The target is a phosphoesterase from Desulfovibrionaceae.

Target sequence: MKIALLSDTHVFDVSPWFEAVYERFLASADVLVHCGDMCSFPVWSYLCQHPQFHAVAGNCDDGLLTAELDTRVSFRFDTLTVGVVHGYGYKSIPKLSANLAEAFGPDYDLICFGHTHKPEWERYGRTWVANPGSMREGSYDPTLAYVHLESDGLRYECIHLPATRDAVLAS

Starting minibinder sequence: MDVFERAFEKYSIEELRFYLERYERAGARMEAKGFHQSGETKERFDRMLLLIRRLRAALAKKEAREQ

Predicted complex (target, then binder):
């Protein structure tokens, strides 16, 4: 079982590249999570085709997205409690992931966030905190991540995406 | 006026048409995948249909005022 995480996509519409990423890496995941800053209602509406899709509002999402999305969501993944937040407005010192773990509390097994555009996998007590980085088309290093539920715990995997549709489909 | 209607008032007729087209395509995709046929996915499908209905109403209202 795996959760696919993406964040900070920052595009106006769904492109052939984005569709290829969805089909190759996101469609088959058991759960899909967008950690905020979609910045585009077409992207949200496209991702709604995933049967287990969760999303949160980020700091640059427009008024339609803020009307549709909560700033924080929680759900169950097998026996795990998962929280999602973008991270905007939370204290970044000493470290945003540590402050998120504290804010959500020890009842959460996994917290997924974005905002920093940096892949991250950190543990605070029993709680893991994950960031998939930014999946922005055309950026230097677009990423997404998987969190795998294995018999011995959670495993994080960062996916670095090729720049072109054809390279995504071949990967 | 609820939260969604207030948000939709911010957009031009052109923007509302752009969004409505995408939502209608999203609803069609969800229906093609059978979302309307089972519990949790049906709830999400019905929510998408509600958003489409709200967008159509907002567009019609704005078009009527700008005639």
């Amino acid at each position: 079982m795996k959760i696919a995480l993406l964040s900070d996509t920052h595009v106006f519409d769904v492109s052939p590249w984005f569709e290829a990423v969805y089909e190759r890496f996101l469609a088959s995941a058991d759960v899909l999570v967008h950690c905020g800053d979609m910045c585009s209602f077409p992207v949200w509406s496209y991702l709604c085709q995933h049967p287990q899709f969760h999303a949160v509002a980020g700091n640059c999402d427009d008024g339609l997205l803020t009307a549709e999305l909560d700033t924080r969501v929680s759900f169950r993944f097998d026996t795990l409690t998962v929280g999602v937040v973008h991270g905007y407005g939370y204290k970044s010192i000493p470290k945003l992931s540590a402050n998120l773990a504290e804010a959500f509390g020890p009842d959460y097994d996994l917290i997924c966030f974005g905002h920093t555009h940096k892949p991250e996998w950190e543990r605070y007590g029993r709680t893991w905190v994950a960031n998939p980085g930014s999946m922005r088309e055309g950026s230097y290093d677009p990423t997404l991540a998987y969190v795998h539920l294995e018999s011995d715990g959670l495993r994080y995997e960062c996916i670095h995406l090729p720049a072109t549709r054809d390279a995504v489909l071949a990967s | 006026m609820d939260v969604f209607e207030r948000a939709f008032e911010k957009y031009s007729i052109e923007e509302l048409r752009f969004y409505l087209e995408r939502y209608e395509r999203a609803g069609a995709r969800m229906e093609a995948k059978g979302f309307h046929q089972s519990g949790e996915t049906k709830e999400r499908f019905d929510r998408m249909l509600l958003l489409i209905r709200r967008l159509r109403a907002a567009l019609a209202k704005k078009e009527a005022r700008e005639q």

Every structure and binding outcome here is a computed prediction, not an assay result.

## Variant 1

How is swapping binder tyrosine 19 to phenylalanine predicted to affect target engagement?

Result: Probably stronger engagement, and the swap is kept. Either ring, on helix 2, rests against target Phe41 and Pro42, a nonpolar patch that may suit the loss of the hydroxyl. Binder Lys10 also gains a salt bridge to target Asp62.

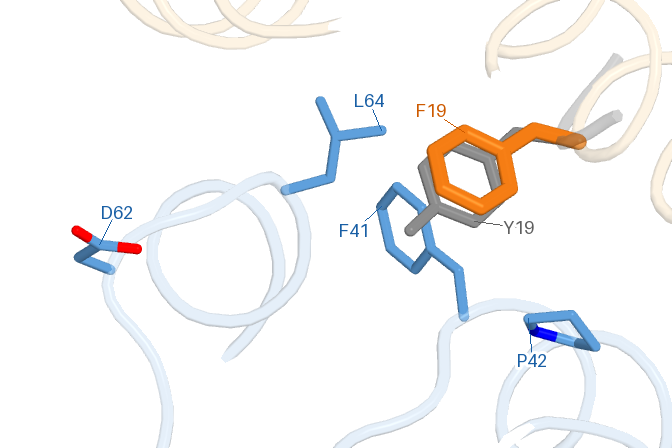
Tyrosine 19 (gray) to phenylalanine (orange), with target Phe41, Pro42, Asp62 and Leu64 (blue). The close-ups each come from a single predicted structure, whose polar contacts are dashed; the discussion ignores those that don't recur across predictions.

## Variant 2

Would you classify valine 3 to lysine as affinity-enhancing, affinity-reducing or neutral in the prediction?

Result: Predicted to be affinity-enhancing, and carried forward. Lysine keeps this helix 1 position against target Ala67 and adds a hydrogen bond to its backbone, while binder Phe4 gains contact with target Glu68. Both may help seat the helix.

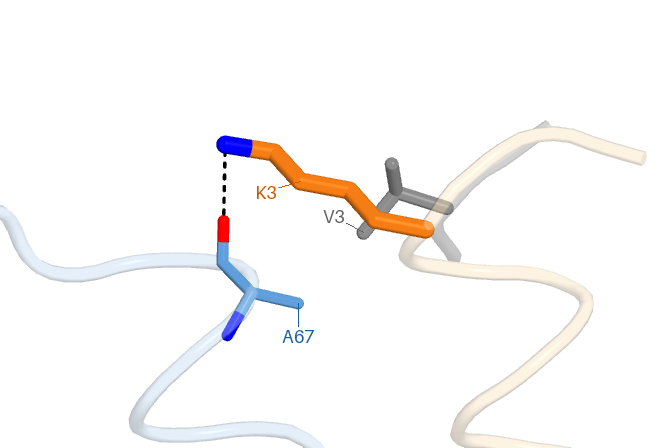
Valine 3 to lysine, with target Ala67.

## Variant 3

Should arginine 29 to isoleucine make a better or a worse predicted binder?

Result: A worse one, so it is dropped. Arginine on helix 2 lies against target Tyr46 and Gln49, whereas isoleucine only grazes Gln49. Looser packing may be the cost.

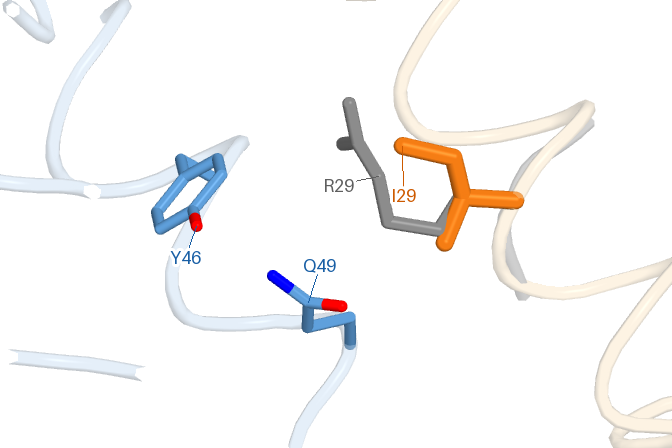
Arginine 29 to isoleucine, with target Tyr46 and Gln49.

## Variant 4

Is phenylalanine 18 to glutamate expected to be favourable or unfavourable for binding?

Result: Strongly unfavourable in the prediction, and not kept. The helix 2 ring covers target Asp13 and Pro42. The variant cannot be placed reliably, but a negative charge would plausibly repel that aspartate.

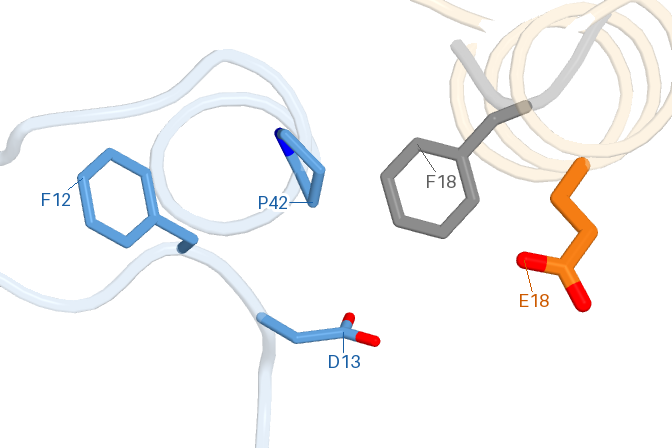
Phenylalanine 18 to glutamate, with target Phe12, Asp13 and Pro42.

## Variant 5

Relative to the best design so far, would arginine 47 to asparagine be expected to raise or lower binding?

Result: Lower it, most likely, so arginine stays. Its salt bridge from helix 3 to target Glu68 becomes a hydrogen bond, suggesting that the positive charge matters.

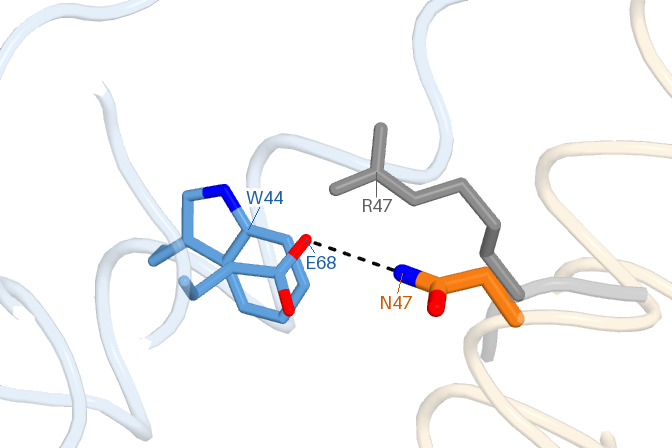
Arginine 47 to asparagine, with target Trp44 and Glu68.

## Variant 6

What does arginine 44 to alanine do to predicted engagement?

Result: Probably much weaker engagement, and the swap is dropped. From helix 3, arginine hydrogen-bonds to the backbone of target Cys48, His50 and Pro51. Alanine's methyl group cannot make those bonds and presumably leaves a gap, though no dependable pose emerges.

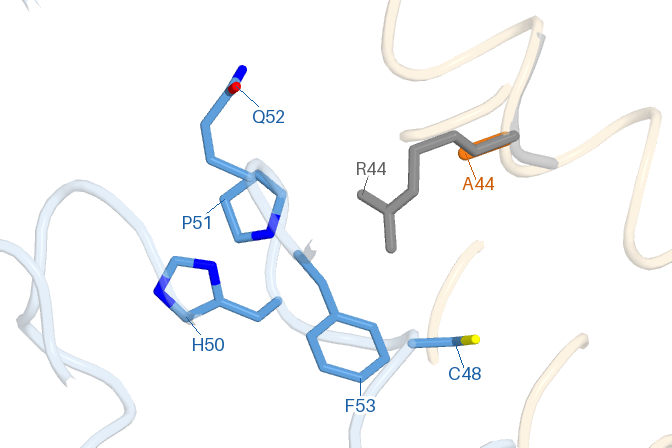
Arginine 44 to alanine, laid onto the earlier pose, with target Cys48, His50 and Pro51.

## Variant 7

Is arginine 29 to histidine predicted to enhance affinity, reduce it or be neutral?

Result: Predicted affinity falls sharply, so histidine is rejected. The short ring may be a poor substitute for arginine along target Tyr46 and Gln49, but the modelled complex is too uncertain to show why.

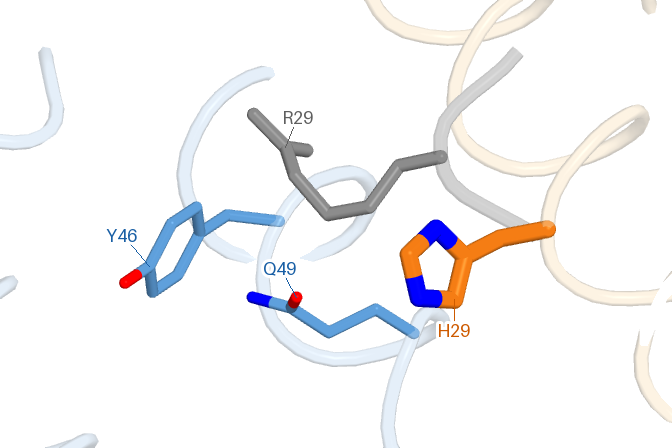
Arginine 29 to histidine, with target Tyr46 and Gln49.

## Variant 8

Does arginine 29 to valine give a better or a worse predicted binder?

Result: A better one, which becomes the best design so far. Valine gives up target Tyr46 but stays against target Gln49, which isoleucine hardly reaches. Fit may be decisive, although the contacts do not explain why such similar side chains diverge.

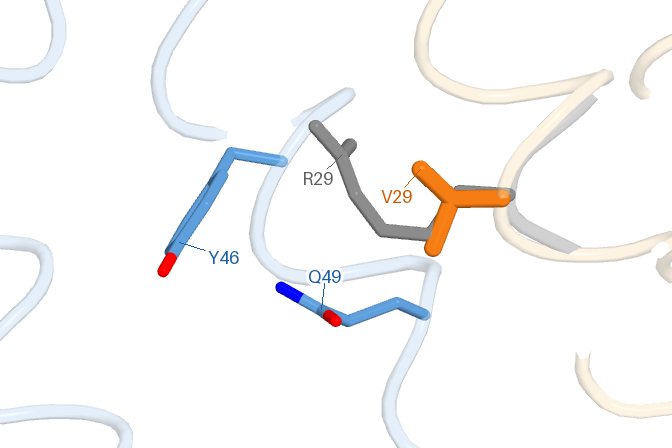
Arginine 29 to valine, with target Tyr46 and Gln49.

## Variant 9

Is phenylalanine 4 to tyrosine favourable or unfavourable for modelled binding?

Result: Neither; it looks neutral, and phenylalanine stays. The original helix 1 ring touches target Ala67 and Glu68. Tyrosine touches target Leu64 and Ala67 and hydrogen-bonds to Glu68, perhaps merely replacing bonds to water.

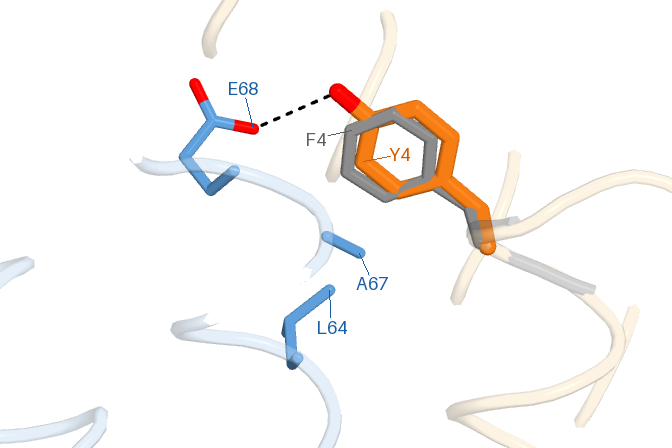
Phenylalanine 4 to tyrosine, with target Leu64, Ala67 and Glu68.

## Variant 10

Would tyrosine 23 to arginine, together with glutamate 40 to histidine, be expected to raise or lower binding?

Result: Lower it greatly, most likely, so neither is kept. Binder Tyr23 on helix 2 meets target Phe41, Trp44 and Ser45, while binder Glu40 on helix 3 just brushes target Gln52. Burying a charge in the aromatic patch may be costly, but the variant has no trustworthy pose and neither swap is tested alone.

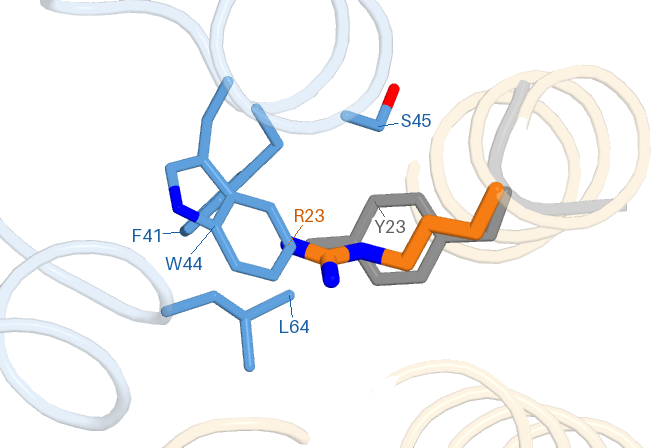
Tyrosine 23 to arginine, laid onto the earlier pose, with target Phe41, Trp44 and Ser45.

## Variant 11

What consequence for engagement would you predict from methionine 30 to glutamine?

Result: Probably much weaker engagement, so methionine stays. Both side chains reach target Cys48 from helix 2. However, binder Met48 loses target Trp44 and Ser45, and target Phe41 trades binder Tyr11 for binder Leu51. A polar amide may unsettle this largely nonpolar packing.

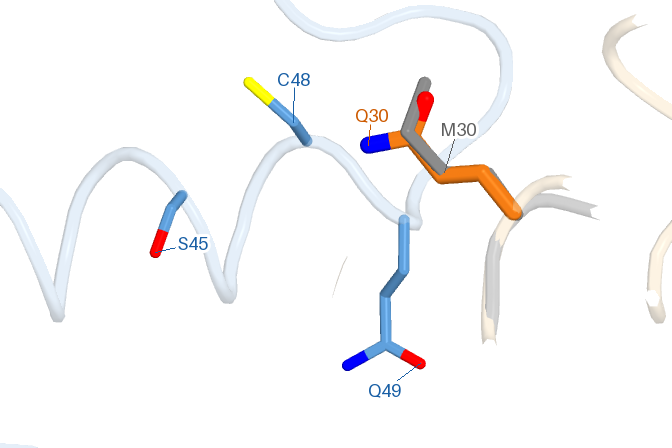
Methionine 30 to glutamine, with target Ser45, Cys48 and Gln49.

## Variant 12

Would you class phenylalanine 4 to leucine plus arginine 22 to leucine as enhancing, reducing or neutral for predicted affinity?

Result: Strongly reducing, and both are dropped. Binder Phe4 contacts target Ala67 and Glu68, while binder Arg22 on helix 2 lies on target Pro42 and forms a salt bridge with target Asp13. Losing that bridge is a plausible cause, but the swaps come together and the new pose is unreliable.

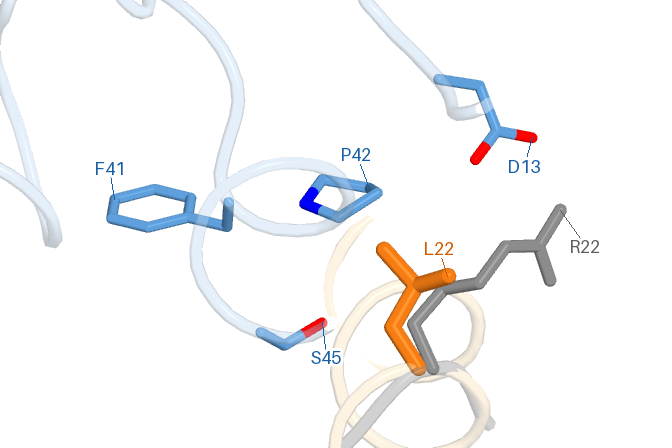
Arginine 22 to leucine, laid onto the earlier pose, with target Asp13 and Pro42.

## Variant 13

Would you expect phenylalanine 18 to tryptophan to make a better or a worse binder?

Result: A worse predicted binder, so it is set aside. Tryptophan keeps target Asp13 and Pro42 and adds target Phe12, but binder Phe19 loses target Pro42. The larger ring may crowd its neighbour.

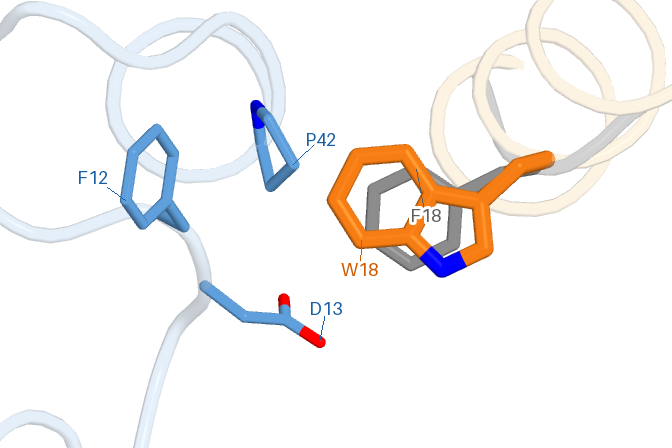
Phenylalanine 18 to tryptophan, with target Phe12, Asp13 and Pro42.

## Variant 14

Is phenylalanine 8 to leucine, combined with tyrosine 23 to alanine, favourable or unfavourable for predicted binding?

Result: Highly favourable, and both are carried forward. Binder Leu8 on helix 1 retains contact with target Leu64, while binder Ala23 keeps target Phe41 but gives up Trp44 and Ser45.

Elsewhere, binder Phe4 gains target Leu64, and binder Leu51 gains target Phe41. Binder Tyr11 leaves that phenylalanine and hydrogen-bonds to the backbone of target Gly63, while binder Lys3 loses its bond to target Ala67. Smaller side chains may let the helices settle more closely, though neither swap can take the credit alone.

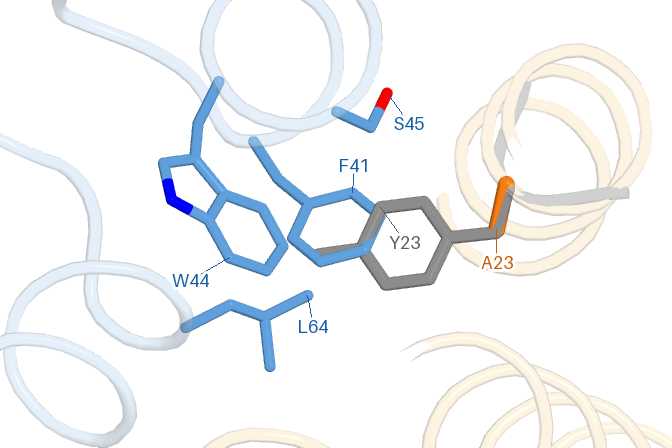
Tyrosine 23 to alanine, with target Phe41, Trp44, Ser45 and Leu64.

## Variant 15

Against the best design so far, should phenylalanine 18 to asparagine raise or lower computed binding?

Result: Lower it, most likely, so phenylalanine stays. Asparagine scarcely reaches target Asp13 and Pro42, suggesting that it is too small and polar. Binder Arg22 gains a hydrogen bond to the backbone of target Val14, but binder Tyr11, Lys33 and Leu51 lose their respective interactions with target Gly63, Gln49 and Glu68.

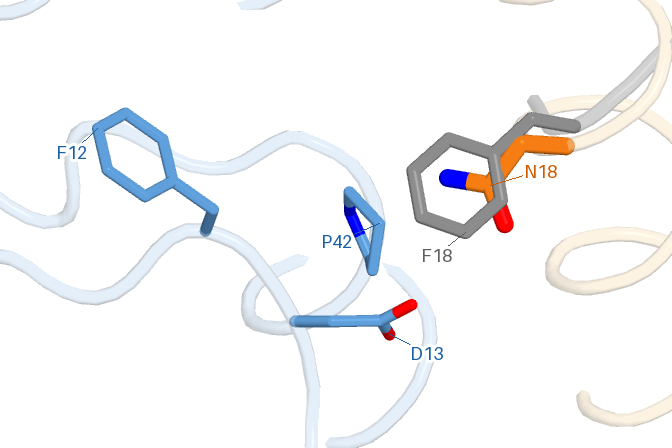
Phenylalanine 18 to asparagine, with target Phe12, Asp13 and Pro42.

## Variant 16

What is the predicted effect of arginine 44 to methionine on engagement?

Result: Probably no change, and arginine is retained. Methionine replaces the backbone hydrogen bonds with packing against target Cys48. Binder Lys33 switches from packing to hydrogen bonding with target Gln49, and binder Arg47 gains contact with target Trp44 and a bond to the backbone of target Glu68. These shifts and methionine's length may compensate where alanine, tried in an earlier design, does not.

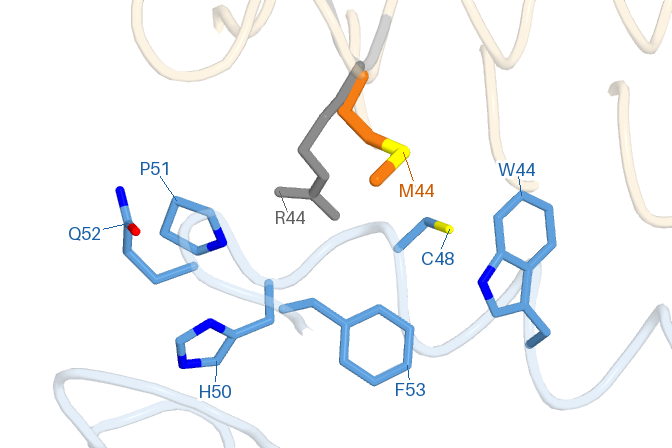
Arginine 44 to methionine, with target Trp44, Cys48, His50 and Pro51.

## Variant 17

In the prediction, is leucine 55 to tyrosine affinity-enhancing, affinity-reducing or neutral?

Result: Predicted to be affinity-reducing, so leucine stays. On helix 3, tyrosine keeps target Phe41 and adds target Leu64, but binder Leu51 loses target Phe41. The extra bulk may displace useful packing.

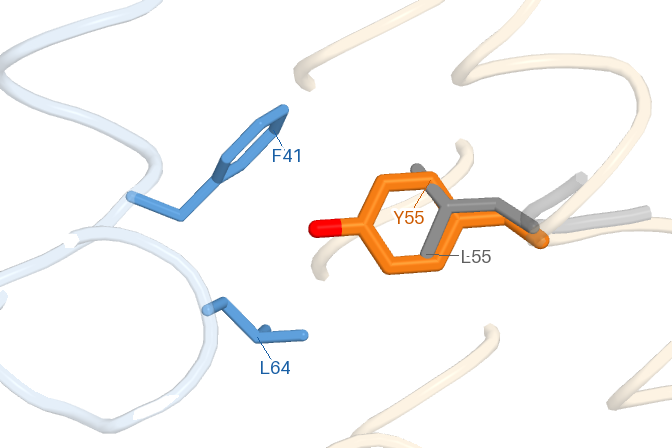
Leucine 55 to tyrosine, with target Phe41 and Leu64.

## What this target wants

The best design overall is variant 14, predicted to bind far better than the start. It carries Lys3, Leu8, Phe19, Ala23 and Val29.

Final sequence: MDKFERALEKYSIEELRFFLERAERAGAVMEAKGFHQSGETKERFDRMLLLIRRLRAALAKKEAREQ

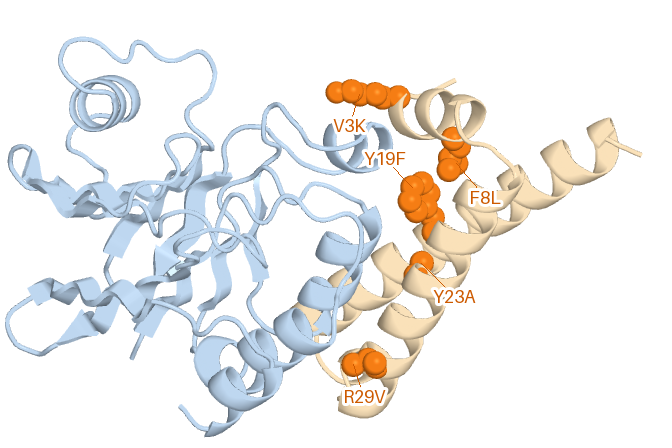
The final complex, with the target pale blue, the binder pale orange and side chains that differ from the start as orange spheres.

The predictions favour a largely nonpolar interface. Binder Phe4, Leu8 and Tyr11 gather around target Leu64, and binder Phe18 and Phe19 cover target Pro42. Binder Met30 and Met48 meet target Cys48, while binder Leu51 and Leu55 meet target Phe41. Compact side chains do well at binder position 29 (valine) and, as a pair, at 8 and 23 (leucine and alanine).

Around this packing, they favour binder Lys3 near the target backbone, Arg47 opposite target Glu68 and, less certainly, Arg22 opposite target Asp13. Binder position 44 appears to need a long side chain, either arginine or methionine.

They argue against polar replacements for binder Phe18 or Met30, bulkier rings at 18 or 55, isoleucine or histidine at 29, and alanine at 44. An added contact does not appear to help when it costs a neighbour its packing.